Editing a minibinder against a MarR family regulator

The target, a MarR family transcriptional regulator from Hyphomicrobiales (possibly one domain of the protein): MIDIDPQHARLSGDETLPEVGLGLLLREADQSFNRLLRGKLAEHGVTFGQFQHLRHLWAEDGLTQVEISRRIGIEKASSTSIVESLERAGWILRERDGSDRRKIRIVLTADGRGLEARLWDCARDTNRVAAQGFRPAEMAALFAGLTRVIENLKAGR

The starting binder, a 66-residue design with three helices: MSLEILKAIIFFLAEFFPPEDFEEDVKELFKIVREAERSGPGSSEDIRSRVRDFTDRATEAYDRRR

Modelled complex:
């Protein structure tokens, strides 16, 4: 029998409204992952924003600040203060491009390069926690599913 | 699905799961990536087809556990 009381229009059990939608789950997963990662990074005196910049530089050294901020998905203004903090820490230098002197490229120092192993351990530990209880095929399906969601949203269809 | 994403999956699985836990569909994914690296860029169409097959089988296996 259908409940006709409008003020109790919420259905019982499995018919509860999806208060936990896809967007909310994605946000909560990201925030939960980053909260744990931030705690581990802090033990090494590294902020999350610094780690985000370093990750991209370890993968491809010599990026411009615009390129890094674009890859991270943050505003250029937010990247400016983080880059300054990385330079103060002695982990990066700013250099002019040899072929285009108008471009300023951000280059790892030996100390900045040397952080990779330790900070990679922070990311590894966080991923290990996140993967608890999964079977390999379930994890692979999660990756594939998230990739499809991203592709669908980029296409806007 | 790009080869880059397939490699990310493989690296994650190799890092965080013991090999004896790998299901047959997962073992096939490792094989697909290995073949793609050997063949180079010309295997993109074949890779997409095999990835689709993997995704379909992985989804079916996941549903059976529910």
């Amino acid at each position: 029998m259908i409940d006709i009381d409008p003020q109790h229009a919420r259905l019982s059990g499995d018919e509860t409204l999806p208060e936990v939608g896809l967007g909310l789950l994605l946000r909560e997963a990201d925030q939960s992952f980053n909260r744990l990662l931030r705690g581990k990074l802090a033990e090494h005196g590294v902020t999350f924003g610094q780690f985000q910049h370093l990750r991209h530089l370890w993968a491809e050294d010599g990026l411009t600040q615009v390129e890094i901020s674009r890859r991270i998905g943050i505003e250029k203004a937010s990247s400016t203060s983080i880059v300054e903090s990385l330079e103060r820490a002695g982990w990066i230098l700013r250099e002019r491009d040899g072929s285009d002197r108008r471009k300023i490229r951000i280059v790892l120092t030996a100390d900045g390069r040397g952080l990779e192993a330790r900070l990679w351990d922070c990311a590894r530990d966080t991923n290990r926690v996140a993967a608890q209880g999964f079977r390999p095929a379930e994890m692979a399906a999660l990756f594939a599913g998230l990739t499809r969601v991203i592709e669908n949203l980029k296409a806007g269809r | 699905m790009s080869l880059e994403i397939l490699k990310a999956i493989i690296f994650f699985l190799a890092e965080f799961f013991p090999p004896e836990d790998f299901e047959e569909d997962v073992k096939e994914l490792f094989k697909i990536v290995r073949e793609a690296e050997r063949s180079g860029p010309g295997s993109s169409e074949d890779i997409r087809s095999r990835v689709r097959d993997f995704t379909d089988r992985a989804t079916e296996a996941y549903d059976r556990r529910r």

The site lies toward the target's C-terminus, from about R124 to T147, where two helices are joined by a short loop. It mixes positively charged R124, R128 and R135 with nonpolar residues such as P136, M139 and F143. Below, residues numbered up to 66 are the binder's, and those above 100 are the target's.

All structures and outcomes here are computed predictions, with no experimental test behind them. Each mutant is built from and compared with the current lead, which at first is the starting binder.

1. L13I + P18E ranks about level with the starting binder, so neither edit is kept. In the first helix, I13 stays against the target's P136 but trades M139 for A140, and nearby F17 loses its contact with A131. Loop position 18 makes no lasting contact as either proline or glutamate.

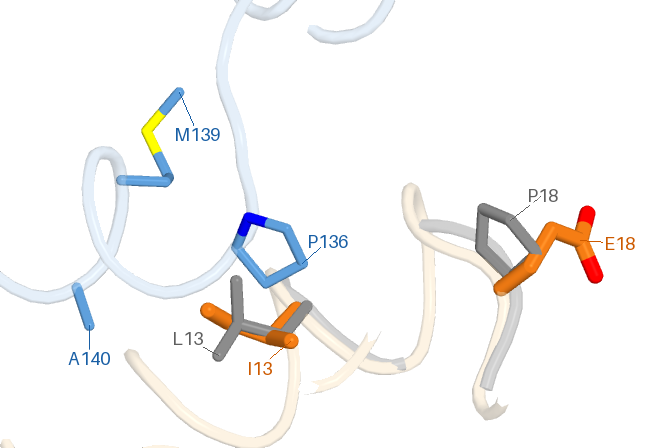
L13I + P18E near the target's P136, M139 and A140, with old side chains in gray, new ones in orange and target residues in blue. In every panel, a dashed line is a polar contact in that particular model; the text follows the consensus of the predictions, so the two can differ.

2. F12V ranks far lower. F12, in the first helix, lies against N127, A131, M139 and F143, bridging the two target helices. With valine there, the binder has no reliable predicted placement. A short, branched side chain probably cannot span the surface that the ring covers.

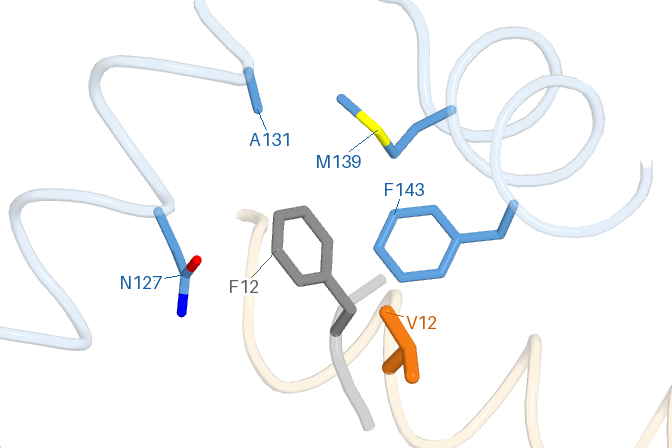
F12V with the target's N127, A131, M139 and F143.

3. I5T + F16V ranks higher and becomes the current lead. Both edits are in the first helix. T5 keeps isoleucine's contact with T147 and adds a hydrogen bond, matching one hydroxyl-bearing side chain with another. The smaller V16 still rests on N127 and R128 but no longer reaches R124. Next door, E15 exchanges its salt bridge to R124 for a backbone hydrogen bond to R128. Either edit, or both, could account for the gain.

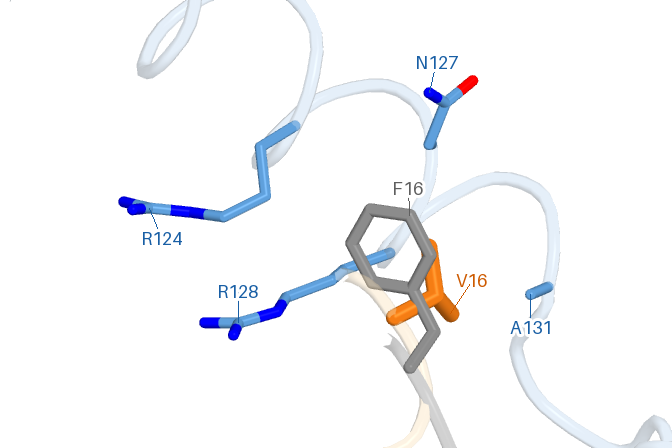
F16V with the target's R124, N127, R128 and A131.

4. M1I ranks lower. Methionine and isoleucine both touch A144 from the binder's N-terminal tip, so the contacts do not explain the drop.

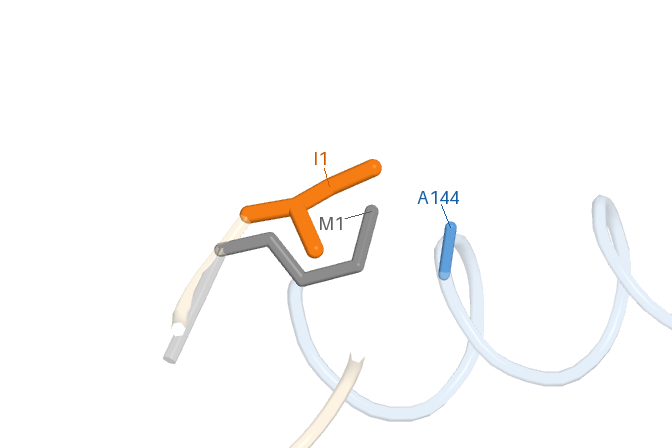
M1I beside the target's A144.

5. With F12W + E15Q, the design ranks much lower, and no convincing complex is predicted. Tryptophan may be too bulky for the space F12 fills between the target helices. Glutamine also removes a negative charge beside R124 and R128, so the loss cannot be pinned on one edit.

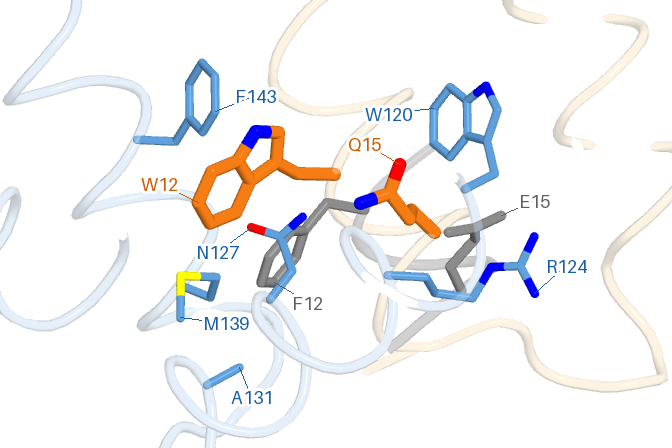
F12W + E15Q with the target's W120, R124, N127, A131, M139 and F143.

6. M1L + D63A ranks below the current lead. L1 touches T147 as well as A144, but alanine removes the salt bridge that D63, in the third helix, makes with R135. The binder shifts, bringing F22 and E23 of the second helix against P136 and pairing E23 with R135. Meanwhile T5 loses its hydrogen bond, F12 leaves A131 and T55 leaves A137. The new contacts apparently do not make up for the old.

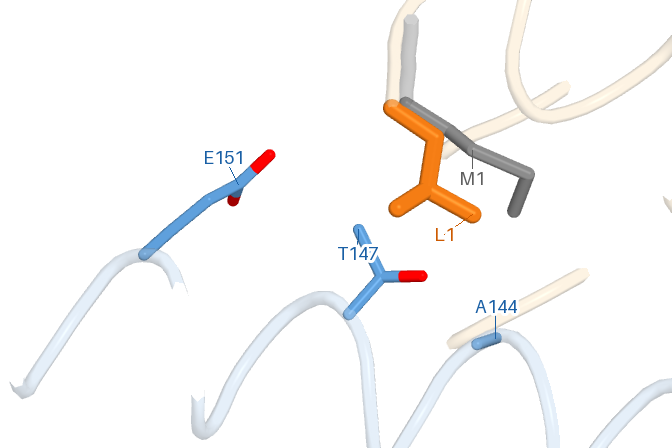
M1L with the target's A144, T147 and E151.

7. F17L ranks far lower. At the end of the first helix, F17 nestles against F134, P136 and M139, where the target's loop enters the next helix. Leucine reaches only P136. It is hydrophobic too, which suggests that this spot needs the length and flat face of an aromatic ring.

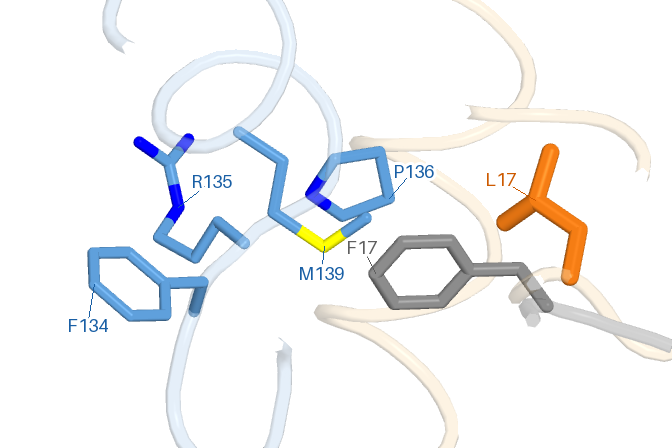
F17L with the target's F134, R135, P136 and M139.

8. A8L + E35A ranks lower. In the first helix, leucine meets F143 just as alanine does, gaining no new partner for its bulk. Position 35, in the second helix, stays clear of the target in both forms. The contacts leave the cause open.

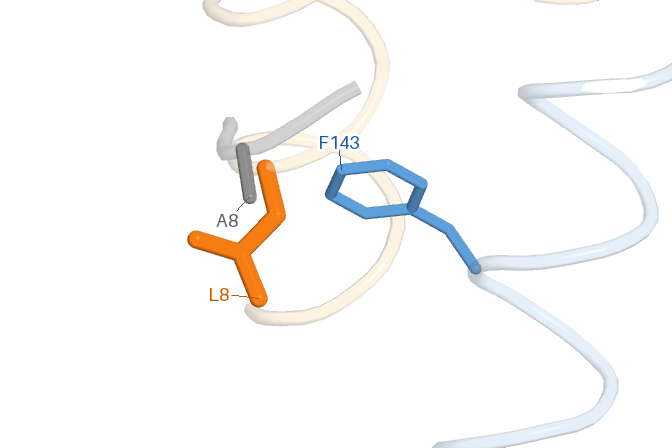
A8L against the target's F143.

9. The mutant L13R + D63N ranks far below the current lead and has no dependable modelled position on the target. Arginine replaces a nonpolar contact on P136 with a positive charge, close to an arginine-rich site. Asparagine removes the charge that pairs position 63 with R135. Either could plausibly do harm.

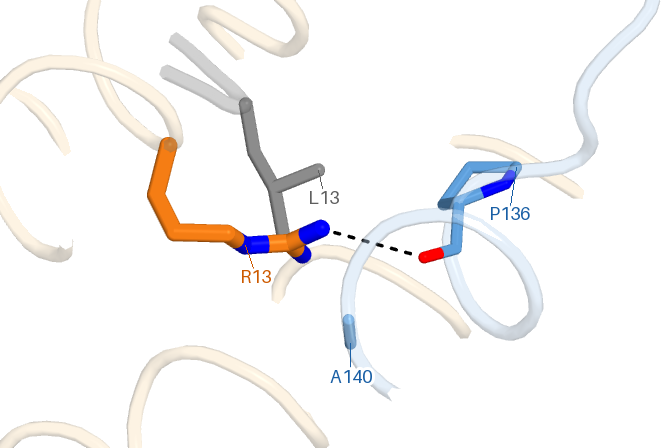
L13R with the target's P136 and A140.

10. F12M + T59D ranks lower. Flexible M12 keeps N127, M139 and F143 but misses A131. In the third helix, D59 retains threonine's hydrogen bond to the A137 backbone and gains a salt bridge with R135, while giving up contact with P136. Thinner packing at either position may outweigh the added charge pair.

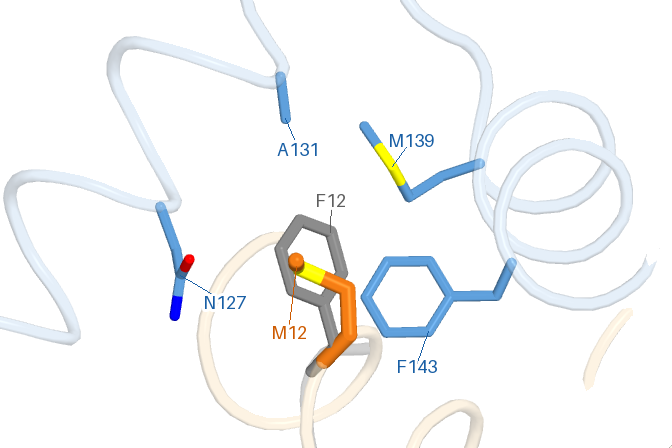
F12M with the target's N127, A131, M139 and F143.

11. A8F + L13W ranks much lower, and the prediction finds no trustworthy way to dock it. Both edits put large rings on the binding face of the first helix, where A8 meets F143 and L13 meets P136. Crowding is a likely cause, though it could come from either position.

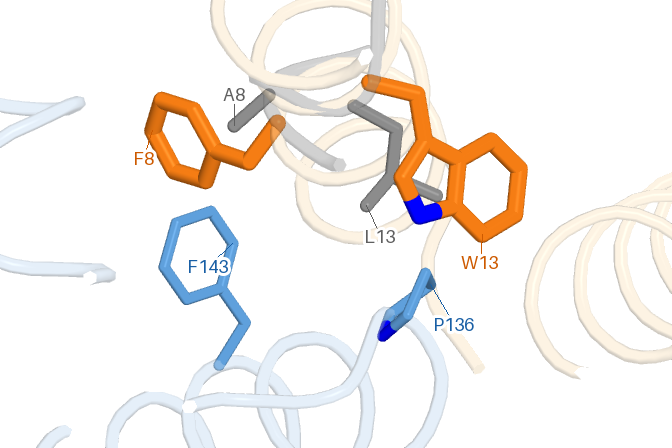
A8F + L13W with the target's P136 and F143.

12. A58M + D63E leaves the ranking about where it is, and the current lead stays. In the third helix, methionine takes over alanine's contact with P136, while the longer E63 keeps the salt bridge and also lies against R135. Each edit preserves the chemistry of its position. T5 loses its hydrogen bond to T147, with no clear net cost.

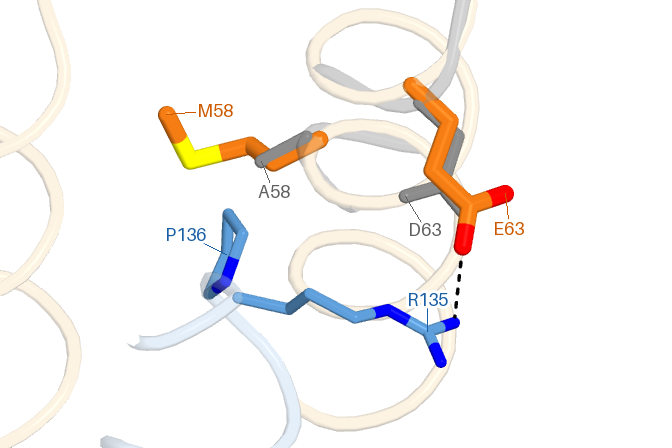
A58M + D63E with the target's R135 and P136.

13. T5N + T59L ranks far lower. Asparagine only grazes T147, where threonine both packs and hydrogen-bonds. Leucine has no hydroxyl to offer the A137 backbone, and position 59 comes away from P136 and A137. The binder moves, also separating F12 from A131, T55 from A137 and A58 from P136. One or both threonines probably help hold it in register.

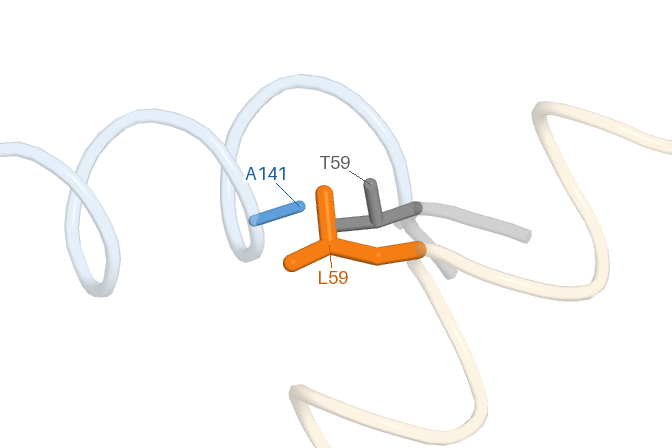
T59L near the target's A141, with the old binder laid onto the new pose.

14. P18E ranks higher and is carried forward as the current lead. In the loop after the first helix, proline only brushes R128, whereas glutamate forms a salt bridge with it, the likely source of the gain. The same edit makes no such contact in mutant 1, where it comes with L13I and without I5T + F16V. An edit's value can depend on the design around it.

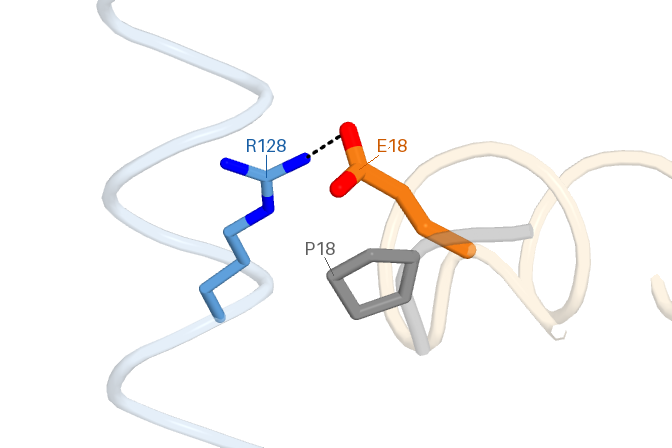
P18E beside the target's R128.

15. L13I + F17Y ranks higher, and this pair joins the current lead. I13 touches P136 as leucine does. Y17 keeps a ring against P136 and M139 and hydrogen-bonds to the backbone of F134, in place of phenylalanine's packing on F134 and R135. V16 also gains a backbone hydrogen bond to R128. Tyrosine's hydroxyl suits a loop with exposed backbone groups, but its effect cannot be separated from that of I13.

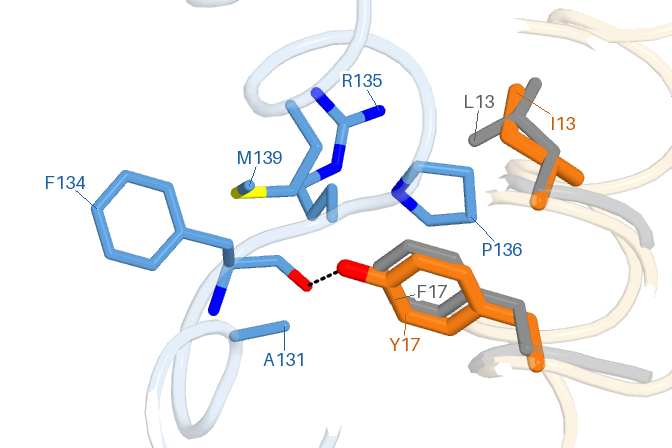
L13I + F17Y with the target's A131, F134, R135, P136 and M139.

16. A58S ranks far lower. Alanine's methyl group sits on P136, and serine does not hold that contact. The binder shifts so that E23 engages R135, P136 and A137, while T55 leaves A137, T59 leaves R135 and T5 loses its hydrogen bond. Since the larger methionine is tolerated here in mutant 12, the trouble is more likely polarity than size.

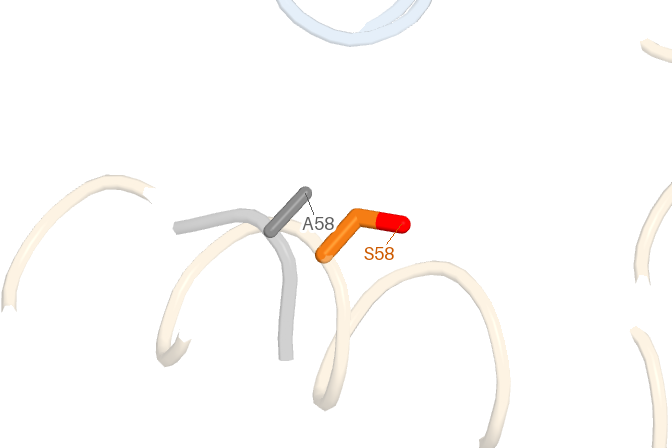
A58S, with the old binder laid onto the new pose and no target residue close enough to draw.

17. T55I + D63E ranks much the same as the current lead and is not adopted. In the third helix, isoleucine extends position 55's contact from A137 to A140, a nonpolar match for those alanines. E63 again preserves the salt bridge with R135. The extra packing brings no clear benefit.

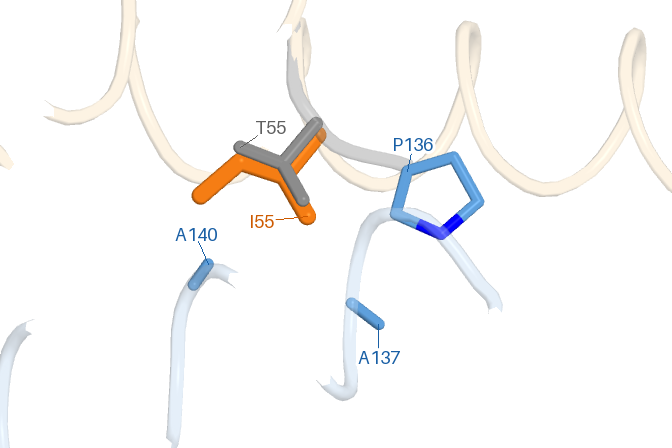
T55I with the target's P136, A137 and A140.

18. E45P makes little difference to the ranking, so the current lead is unchanged. Neither residue has a lasting contact with the target. Proline often disrupts helices, but position 45 lies near the start of the third, where it is usually easier to accommodate.

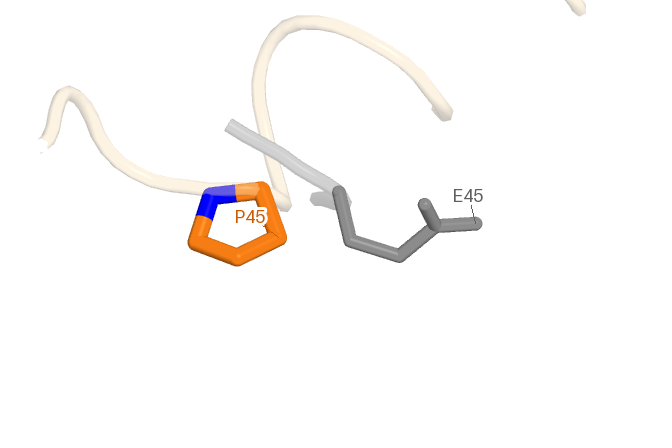
E45P, with no target residue close enough to draw.

19. F22V ranks far lower, leaving the binder without a credible predicted placement. F22, in the second helix, has no regular contact with the target in the current lead, so the interface alone does not explain this. Its ring may support the binder's own fold.

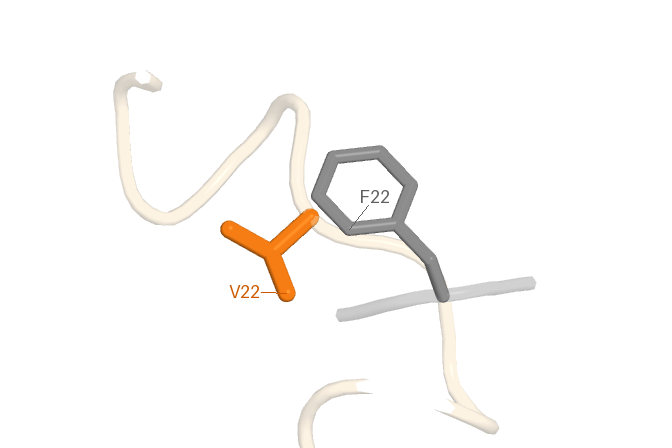
F22V, laid onto the earlier design's pose, with no target residue close enough to draw.

The best design overall is mutant 15, which carries I5T + L13I + F16V + F17Y + P18E. It ranks far higher than the start, and its interface is predicted with confidence.

Its sequence: MSLETLKAIIFFIAEVYEPEDFEEDVKELFKIVREAERSGPGSSEDIRSRVRDFTDRATEAYDRRR

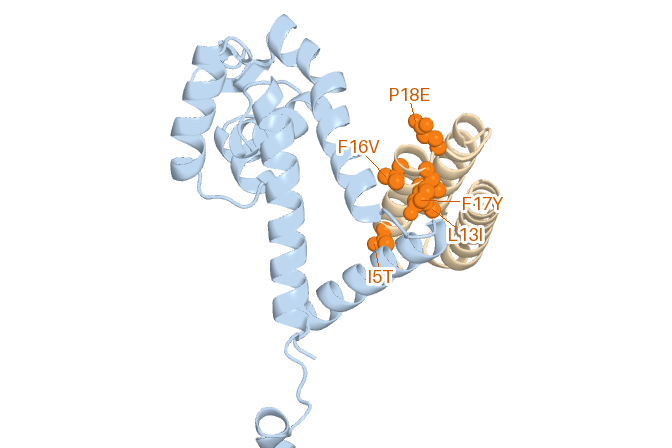
The whole final complex, with the target in pale blue, the binder in pale orange and side chains that differ from the start as orange spheres.

For this target, the predictions favor a first helix with a hydrophobic face and well-placed rings. Phenylalanine at 12 spans N127, A131, M139 and F143, and every mutant that replaces it ranks lower. Position 17 favors an aromatic against P136 and M139, with tyrosine also able to bond to the F134 backbone. Around these rings sit more modest nonpolar side chains: A8 and I9 on F143, leucine or isoleucine at 13 on P136, and V16 on N127 and R128.

At the edges, the favored design pairs polar groups with partners on the target: T5 with T147, E18 with R128, T59 with the A137 backbone, and an acid at 63, aspartate or glutamate, with R135. Between these, position 58 favors a nonpolar side chain on P136, and Y62 covers the target's loop.

The predictions argue against shrinking the rings at 12 and 17, putting serine at 58, or swapping M1 for isoleucine. They also argue against valine at 22, even though F22 is off the final interface. With less certainty, since those edits come in pairs, they disfavor bulk at 8, tryptophan or arginine at 13, and removing the negative charge at 63.